Substitutions in an antibody Fv against a bacterial BON domain-containing protein

Target sequence: MDQSNDPADVEMTRKIRDAITSSEGLSVNARNVKVITQGGSVVLRGPVESEQEKQTIESIARNAAGGGRVDNQLEVAPGT

Starting Fv, with its heavy (HC) and light (LC) chains each numbered sequentially: VH: DVQLQESGPSLVKPSQTLSLTCSVTGDSINSDMWSWIRKFPGNRLEYMGYVVPGGVKFYNPSLKSRISITRDTSKNQYYLDLNSVTTEDTATYYCANGSLVYWGQGTLVTVSA VL: DIVLTQSPATLSVTPGNSVSLSCRASQSVYRFLHWYQQKSHESPRLLIKYASKLESGIPSRFRGRGRGTRFRLSINSVETEDFGMYFCQQDKKPPLTFGGGTKLEIK

Computed backbone of the complex, before any changes:
């Protein structure tokens, strides 16, 4: 899934990015995960440090997306 | 079905720590983000911060050095600690879920000598 | 922080008439602007989400519009239960912020 150029999708991506970068306690990798939005659907990609961190990012994204679909493709890759 | 209820002291002295509990029923606190909001005299609302499953947090920068939000999943509760209070912290304190759809009834906390 | 400025501060209306409340954001919040009602001794109640989407259970006389930095809440044919405080709230960027409120009161 590629990032849509639809203004609503671009705006949602930015909202999710703002929520992630504003949160405390996330690793550098988690703060830099990819957020891809198309047609209101959200995909999360990239490395995170733990399964807990993977679930944390999903929770932040779902809250920011207002209950929209979130496909969590984050991969646990500690120390990378 | 989700219900939130604030509890804690209604009077706190300056320089002490204001501590409140939010009890959640009808849902697990692992299923959402959980927030604290306060309303000052004069109807100004301030978002204080949130906690997420796994313990990740956001604190309003205006409160960052004084605020702590924690949770206890075994009791299905989350907590607000606000350190070093002054009379300017007198407000009605609300707990709410992440989307601010479900709110507690609010509890007035007065900070007075 | 994104500052939300609501006007007017107080709005007096006779039941049956219609009103419009304003909220202006200090920077674009796109459509991420929400409206709450708070009556005396009650918790805030979500009315409108995402600028224009009516929350479930909210009467259709409430209507929101706007995008970016300028938003309005309209109430057609105000009813006696509508009196109270109205707040706009943005969640585009943390910290989440609220407007200063508009008090809707009986004329």
């Amino acid at each position: 899934m590629d990032q849509s150029n639809d203004p609503a999708d671009v705006e949602m991506t930015r909202k999710i990015r703002d929520a992630i970068t504003s949160s405390e306690g996330l690793s550098v990798n988690a703060r830099n995960v990819k957020v891809i939005t198309q047609g209101g659907s959200v995909v999360l990609r990239g490395p995170v440090e733990s399964e807990q961190e993977k679930q944390t990012i999903e929770s932040i994204a779902r809250n920011a997306a207002g209950g929209g679909r979130v496909d969590n493709q984050l991969e646990v890759a500690p120390g990378t | 079905d989700v219900q939130l209820q604030e509890s804690g002291p209604s009077l706190v002295k300056p320089s002490q720590t204001l501590s409140l509990t939010c009890s959640v029923t009808g849902d697990s606190i692992n299923s959402d983000m959980w927030s604290w909001i306060r309303k000052f005299p004069g109807n100004r609302l301030e978002y204080m911060g949130y906690v997420v499953p796994g313990g990740v947090k956001f604190y309003n920068p205006s409160l960052k050095s004084r605020i702590s939000i924690t949770r206890d999943t075994s009791k299905n509760q989350y907590y607000l600690d606000l350190n070093s209070v002054t009379t300017e912290d007198t407000a009605t304190y609300y707990c709410a879920n992440g989307s601010l759809v479900y709110w507690g009834q609010g509890t007035l906390v007065t900070v007075s000598a | 922080d994104i500052v939300l400025t609501q006007s007017p501060a107080t709005l007096s209306v006779t039941p049956g008439n219609s009103v419009s409340l304003s909220c202006r954001a200090s920077q674009s919040v796109y459509r991420f602007l929400h409206w709450y009602q708070q009556k005396s001794h009650e918790s805030p109640r979500l009315l409108i989400k995402y600028a224009s989407k009516l929350e479930s259970g909210i009467p259709s006389r409430f209507r929101g519009r706007g995008r970016g930095t300028r938003f309005r809440l309209s109430i057609n044919s105000v009813e006696t239960e509508d009196f109270g405080m109205y707040f706009c709230q943005q969640d585009k960027k943390p910290p989440l912020t609220f407007g200063g409120g508009t008090k809707l009161e009986i004329k």

All structures and binding outcomes here come from computational prediction, and none has been measured in an experiment.

What happens when the starting Fv, our first baseline, receives HC Gly54Glu and LC Tyr30Leu? It is predicted to bind far more weakly. HC Gly54, in CDR-H2, lies just within reach of Gln52 and Thr56 on a target helix, and the glutamate presses against Gln52 and hydrogen-bonds to it. In CDR-L1, leucine rests on target Glu11, as the tyrosine did. These contacts do not account for the loss. Glutamate may be awkward where glycine sat, or leucine may be a poor stand-in for a flat ring, but the pair cannot be separated. Neither is kept.

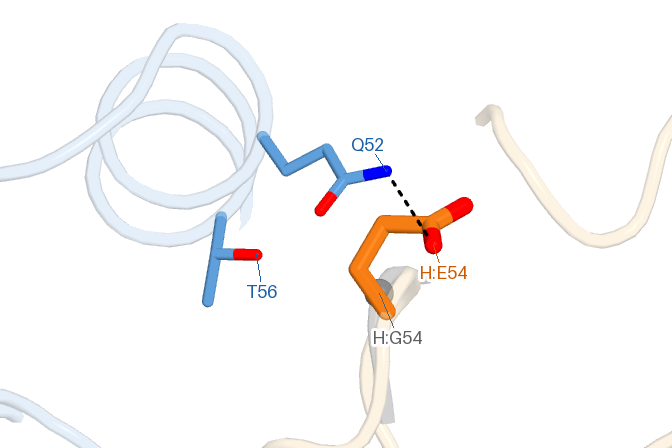
HC Gly54Glu beside target Gln52 and Thr56, with the old side chain in gray, the new one in orange and target residues in blue. Each close-up shows one of several predicted models, with close polar atoms joined by dashes; the description keeps to bonds found in a majority of the models.

How does the baseline respond to HC Asp32Asn with LC Asp91Thr? Predicted affinity decreases. HC Asp32, in CDR-H1, only grazes target Asn63, and the asparagine makes no lasting contact. LC Asp91, in CDR-L3, forms a salt bridge with target Lys15, which threonine reduces to a hydrogen bond. A neutral hydroxyl cannot balance the lysine's charge as a carboxylate does, so this is the likelier cause, although the HC substitution may contribute. The baseline stands.

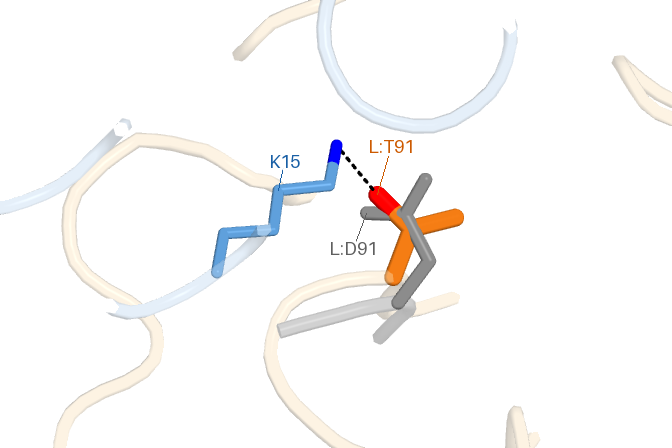
LC Asp91Thr next to target Lys15.

What is the effect of HC Tyr50Phe together with LC Tyr30Phe? The pair is predicted to stabilize the complex. Each substitution removes a hydroxyl and keeps the ring. In CDR-H2, HC Tyr50 loses its hydrogen bond to target Ser23, which the phenylalanine merely brushes. LC Phe30 still lies against target Glu11 and now also meets Ala8, a small nonpolar neighbor suited to a hydrophobic ring. Elsewhere, LC framework residue Arg67 loses its salt bridge with Glu11. The broader packing may outweigh the lost polar contacts, though this design alone cannot assign the credit. Both substitutions enter the baseline.

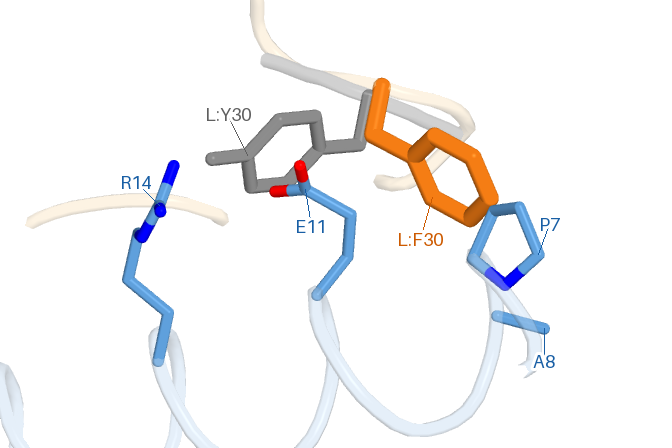
LC Tyr30Phe among target Pro7, Ala8, Glu11 and Arg14.

Where do HC Met33Asn and HC Phe58Ser take this new baseline? They are predicted to destabilize the complex severely. HC Met33, in CDR-H1, leans on target Asn63; asparagine keeps that contact and adds a hydrogen bond to the backbone of target Ser59. HC Phe58, in CDR-H2, covers target Ser22 at the end of a helix, whereas serine hardly reaches Ser22 or Ser23. Two large hydrophobic side chains have become small polar ones, and the new hydrogen bond probably cannot repay the lost burial. Both are discarded.

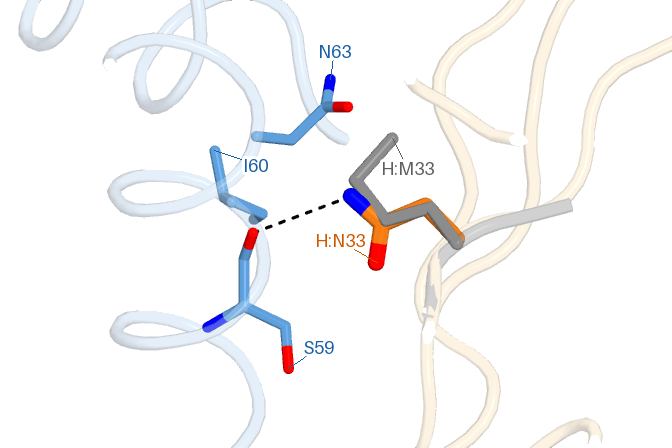
HC Met33Asn near target Ser59, Ile60 and Asn63.

What follows from combining HC Val56Ala and LC Phe30Tyr? Predicted affinity is essentially unchanged. HC Val56, in CDR-H2, nestles between the target's Ser23, Glu24 and Leu26 loop residues and its helical Thr56. Alanine retains only Leu26, but HC Val52 now meets target Ile60, which may compensate. LC Tyr30 stays against target Ala8 and Glu11 and hydrogen-bonds to the Ala8 backbone. The effects could each be small or could cancel, and the baseline remains as it is.

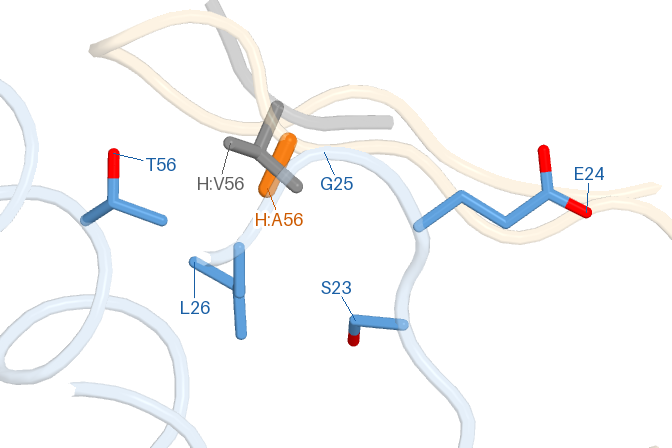
HC Val56Ala beside target Ser23, Glu24, Gly25, Leu26 and Thr56.

How does a design with HC Gly55Leu and LC Tyr50Thr compare? It is predicted to bind about as tightly as the baseline. HC Gly55, in CDR-H2, has only marginal contact with target Gln52 and Thr56, and leucine has similarly faint contact with Glu24. LC Tyr50, in CDR-L2, skims target Lys15, Ala65 and Gly66, while threonine has no consistent partner. Both positions seem peripheral in this pose, which would explain their tolerance of such different side chains. Neither substitution is carried forward.

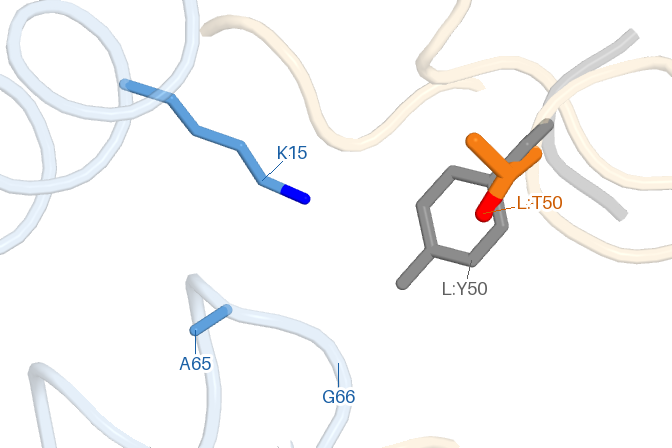
LC Tyr50Thr with target Lys15, Ala65 and Gly66.

What do HC Gly98Asp and LC Lys93Phe do to the complex? Predicted affinity falls sharply, and the Fv can no longer be placed reliably on the target. In the baseline, HC Gly98 in CDR-H3 is in light contact with target Asn63, as is LC Lys93 in CDR-L3 with target Asp18. With no trustworthy new contacts, any explanation is tentative. Aspartate might crowd or reshape the short CDR-H3, and phenylalanine removes a positive charge near an acidic residue. The baseline is retained.

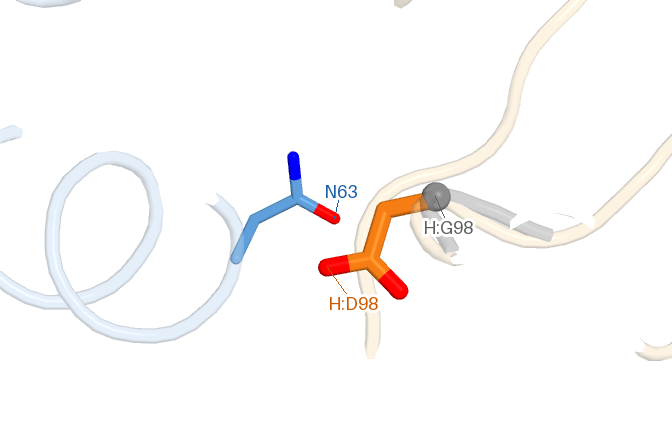
HC Gly98Asp near target Asn63, with the variant laid onto the baseline's pose.

What comes of pairing HC Gly54Thr with LC Asp91Arg? This design is predicted to bind much more weakly, and its position on the target is uncertain. In the current baseline, the backbone of HC Gly54 hydrogen-bonds to target Gln52 and Thr56, a close approach that a branched threonine might disturb. Arginine at LC 91 replaces the salt-bridge partner of target Lys15 with a like charge. Repulsion is a plausible cause, but the threonine's share is unknown. Both are dropped.

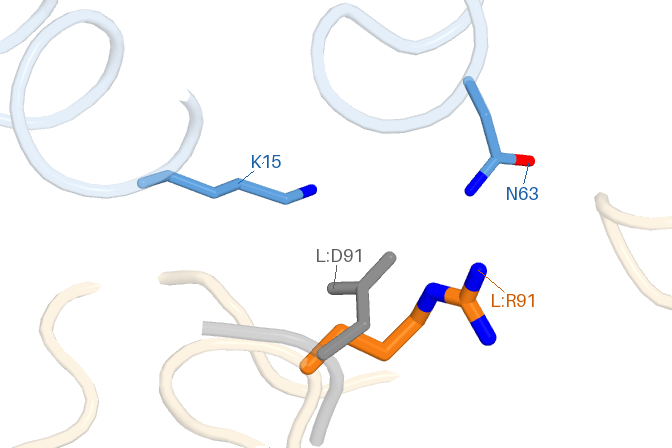
LC Asp91Arg near target Lys15 and Asn63, with the variant superimposed on the baseline's pose.

How does CDR-L3 take LC Lys92Gln and LC Pro94Gln? The pair is predicted to leave the stability of the complex about where it was. LC Lys92 hovers near target Glu11, Arg14, Lys15 and Asp18, a patch of mixed charge, and glutamine stays loosely beside the last two. LC Pro94 sits against target Asp18 and Ser22; its replacement keeps Ser22 and makes a backbone hydrogen bond to Asp18, using an amide hydrogen that proline lacks. LC Arg67 regains its salt bridge with Glu11, while LC Phe30 loses Ala8. Gains and losses appear to balance, and the baseline does not change.

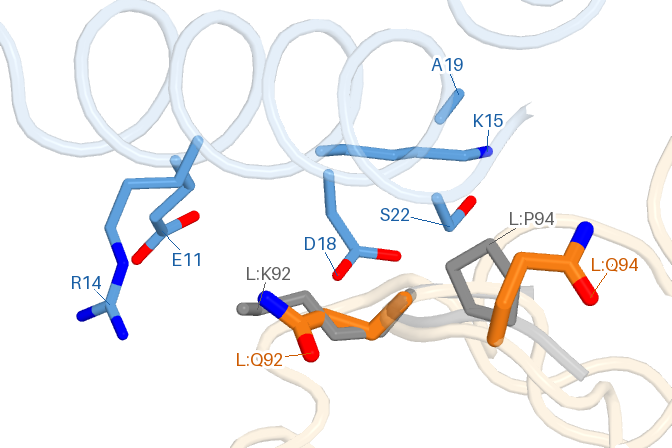
LC Pro94Gln and LC Lys92Gln along target Glu11, Arg14, Lys15, Asp18, Ala19 and Ser22.

What does LC Phe30Tyr do by itself? It is predicted to destabilize the complex. The ring keeps target Glu11 but loses Ala8, and the hydrogen bond seen alongside HC Val56Ala does not appear. The hydroxyl probably makes it harder for the ring to settle against the nonpolar alanine. Because the earlier pairing was neutral, that cost seems to depend on context and may have been offset by HC Ala56. Phenylalanine stays.

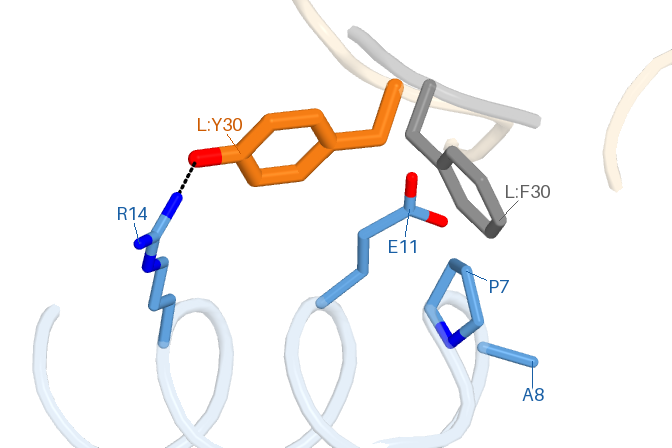
LC Phe30Tyr facing target Pro7, Ala8, Glu11 and Arg14.

And what of HC Lys57Arg on its own? Predicted affinity shows no appreciable change. This CDR-H2 residue forms a backbone-to-backbone hydrogen bond with Glu24 in the target loop, and arginine preserves it. With the same charge and no new side-chain contact, there is little to distinguish the two. The baseline keeps lysine.

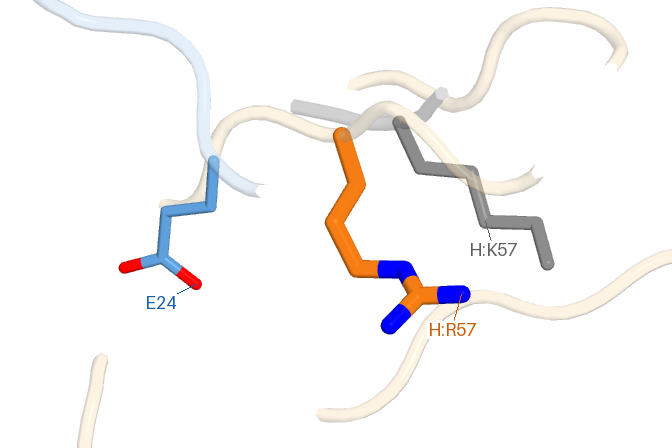
HC Lys57Arg beside target Glu24.

What results from HC Val56Leu combined with LC Phe32Trp? A large drop in affinity is predicted. HC Leu56 keeps target Ser23, Leu26 and Thr56 and trades Glu24 for Gly25. In CDR-L1, LC Trp32 lies across target Glu11, Met12 and Lys15, just as phenylalanine did. The damage shows elsewhere: HC Lys57 loses its backbone bond to Glu24, HC Phe58 leaves Ser22, and LC Pro94 leaves Asp18. One or both larger side chains may be propping the surfaces apart. Neither is adopted.

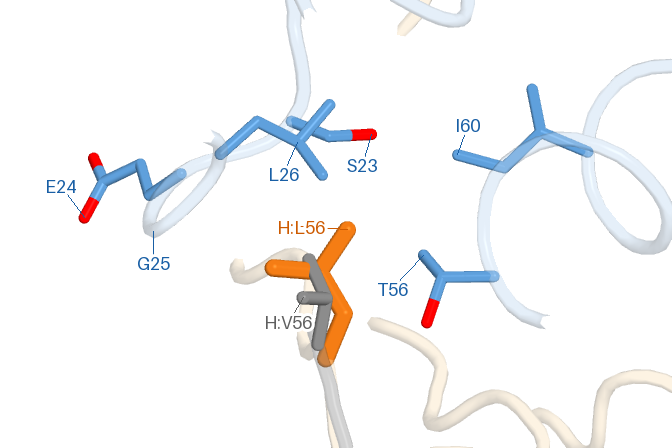
HC Val56Leu among target Ser23, Glu24, Gly25, Leu26, Thr56 and Ile60.

How does HC Gly54Ser fare alone? The design is predicted to bind more tightly. Where glycine offered only backbone hydrogen bonds to target Gln52 and Thr56, serine fits against Gln52 and hydrogen-bonds to Thr56. A small, unbranched polar side chain seems to fill the space without crowding the helix. Glutamate and threonine may have been too bulky here, though each came with a second substitution. HC Ser54 joins the baseline.

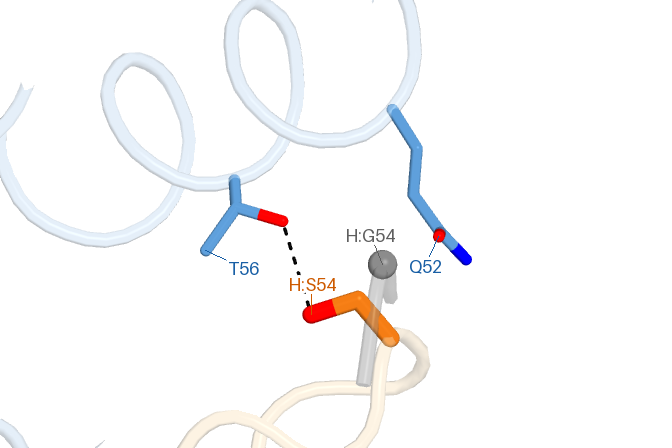
HC Gly54Ser against target Gln52 and Thr56.

What happens when this baseline receives HC Lys57Arg and LC Arg31Glu? Predicted affinity increases. HC Arg57 keeps the backbone bond to target Glu24, and now also lies along that residue and forms a salt bridge with it. LC Arg31, in CDR-L1, paired with target Glu11 in the starting Fv but by now only skims Ala8, and the glutamate has no stable contact. LC Tyr50 settles onto target Gly66, while LC Phe30 gives up a contact with Pro7. The new salt bridge is an appealing explanation, but arginine alone was neutral earlier, so it may depend on HC Ser54 or LC Glu31. Both substitutions are carried forward.

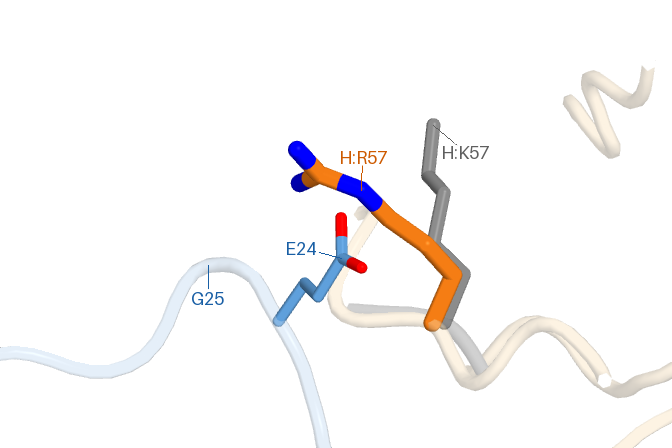
HC Lys57Arg next to target Glu24 and Gly25.

What is the consequence of LC Asp91Lys? It is predicted to destabilize the complex greatly. The salt bridge with target Lys15 disappears, and the two lysines scarcely meet. LC Phe30 also loses target Ala8, and LC Lys92 loses a salt bridge it makes with Glu11 in this baseline, suggesting a wider shift along the helix. This single substitution supports what the threonine and arginine designs implied: Lys15 appears to need a negative partner. Aspartate remains.

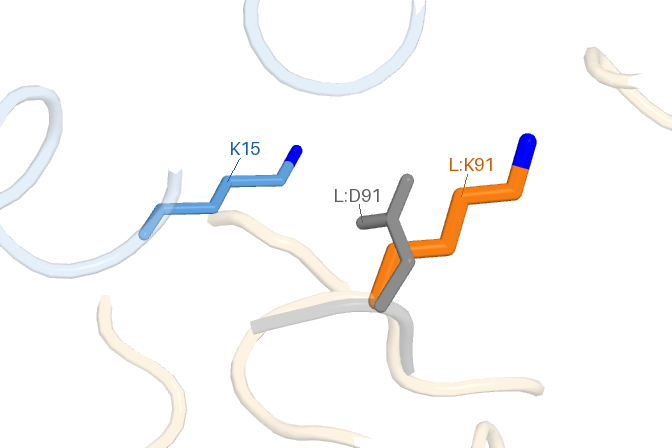
LC Asp91Lys facing target Lys15.

How does the baseline handle HC Arg57Ser? Predicted binding becomes far weaker, with no dependable placement of the Fv. Arginine engages target Glu24 through its backbone, its long side chain and its charge. Serine could in principle keep the backbone bond but supplies neither the reach nor the charge. Since lysine also serves here, a long basic side chain appears to matter. Arginine is retained.

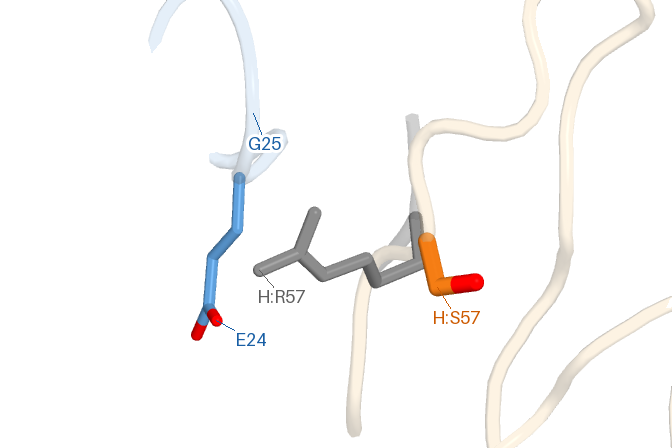
HC Arg57Ser near target Glu24 and Gly25, with the variant overlaid on the baseline's pose.

The best design overall carries HC Tyr50Phe, Gly54Ser and Lys57Arg with LC Tyr30Phe and Arg31Glu. It is predicted to bind far more tightly than the starting Fv, with a confidently modelled interface.

Final Fv: VH: DVQLQESGPSLVKPSQTLSLTCSVTGDSINSDMWSWIRKFPGNRLEYMGFVVPSGVRFYNPSLKSRISITRDTSKNQYYLDLNSVTTEDTATYYCANGSLVYWGQGTLVTVSA VL: DIVLTQSPATLSVTPGNSVSLSCRASQSVFEFLHWYQQKSHESPRLLIKYASKLESGIPSRFRGRGRGTRFRLSINSVETEDFGMYFCQQDKKPPLTFGGGTKLEIK

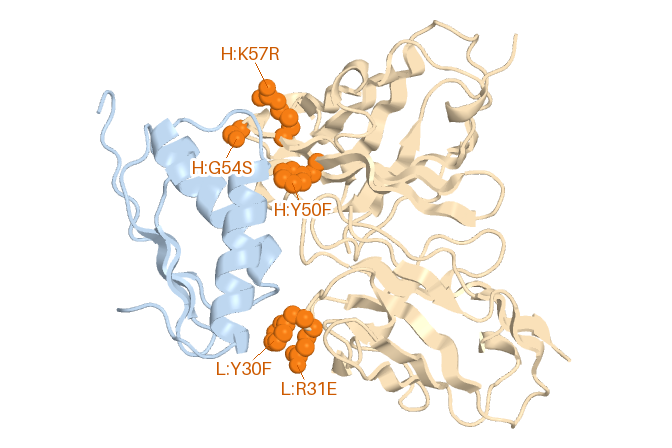
The whole final complex, with the target in pale blue, the binder in pale orange and the side chains that differ from the start as orange spheres.

For this target, the predictions most clearly favor an aspartate at LC 91 opposite target Lys15, a long basic residue at HC 57 beside target Glu24, a small serine at HC 54 against target Gln52 and Thr56, and phenylalanine at LC 30 over target Ala8 and Glu11. Paired substitutions suggest, less firmly, keeping the hydrophobic contacts of HC Met33 with target Ile60 and Asn63, HC Phe58 with Ser22, and LC Phe32 with Glu11, Met12 and Lys15. They also favor valine or alanine at HC 56 near target Leu26, and glycine at HC 98, beside the backbone bond from HC Ser99 to target Asn63.

HC 55 and LC 50, 92 and 94 looked tolerant in the baseline where they were varied. The predictions argue against a positive charge facing target Lys15 and against a short neutral residue at HC 57. They also advise caution in enlarging side chains that already fit, or in giving up hydrophobic bulk or a salt bridge to gain a hydrogen bond.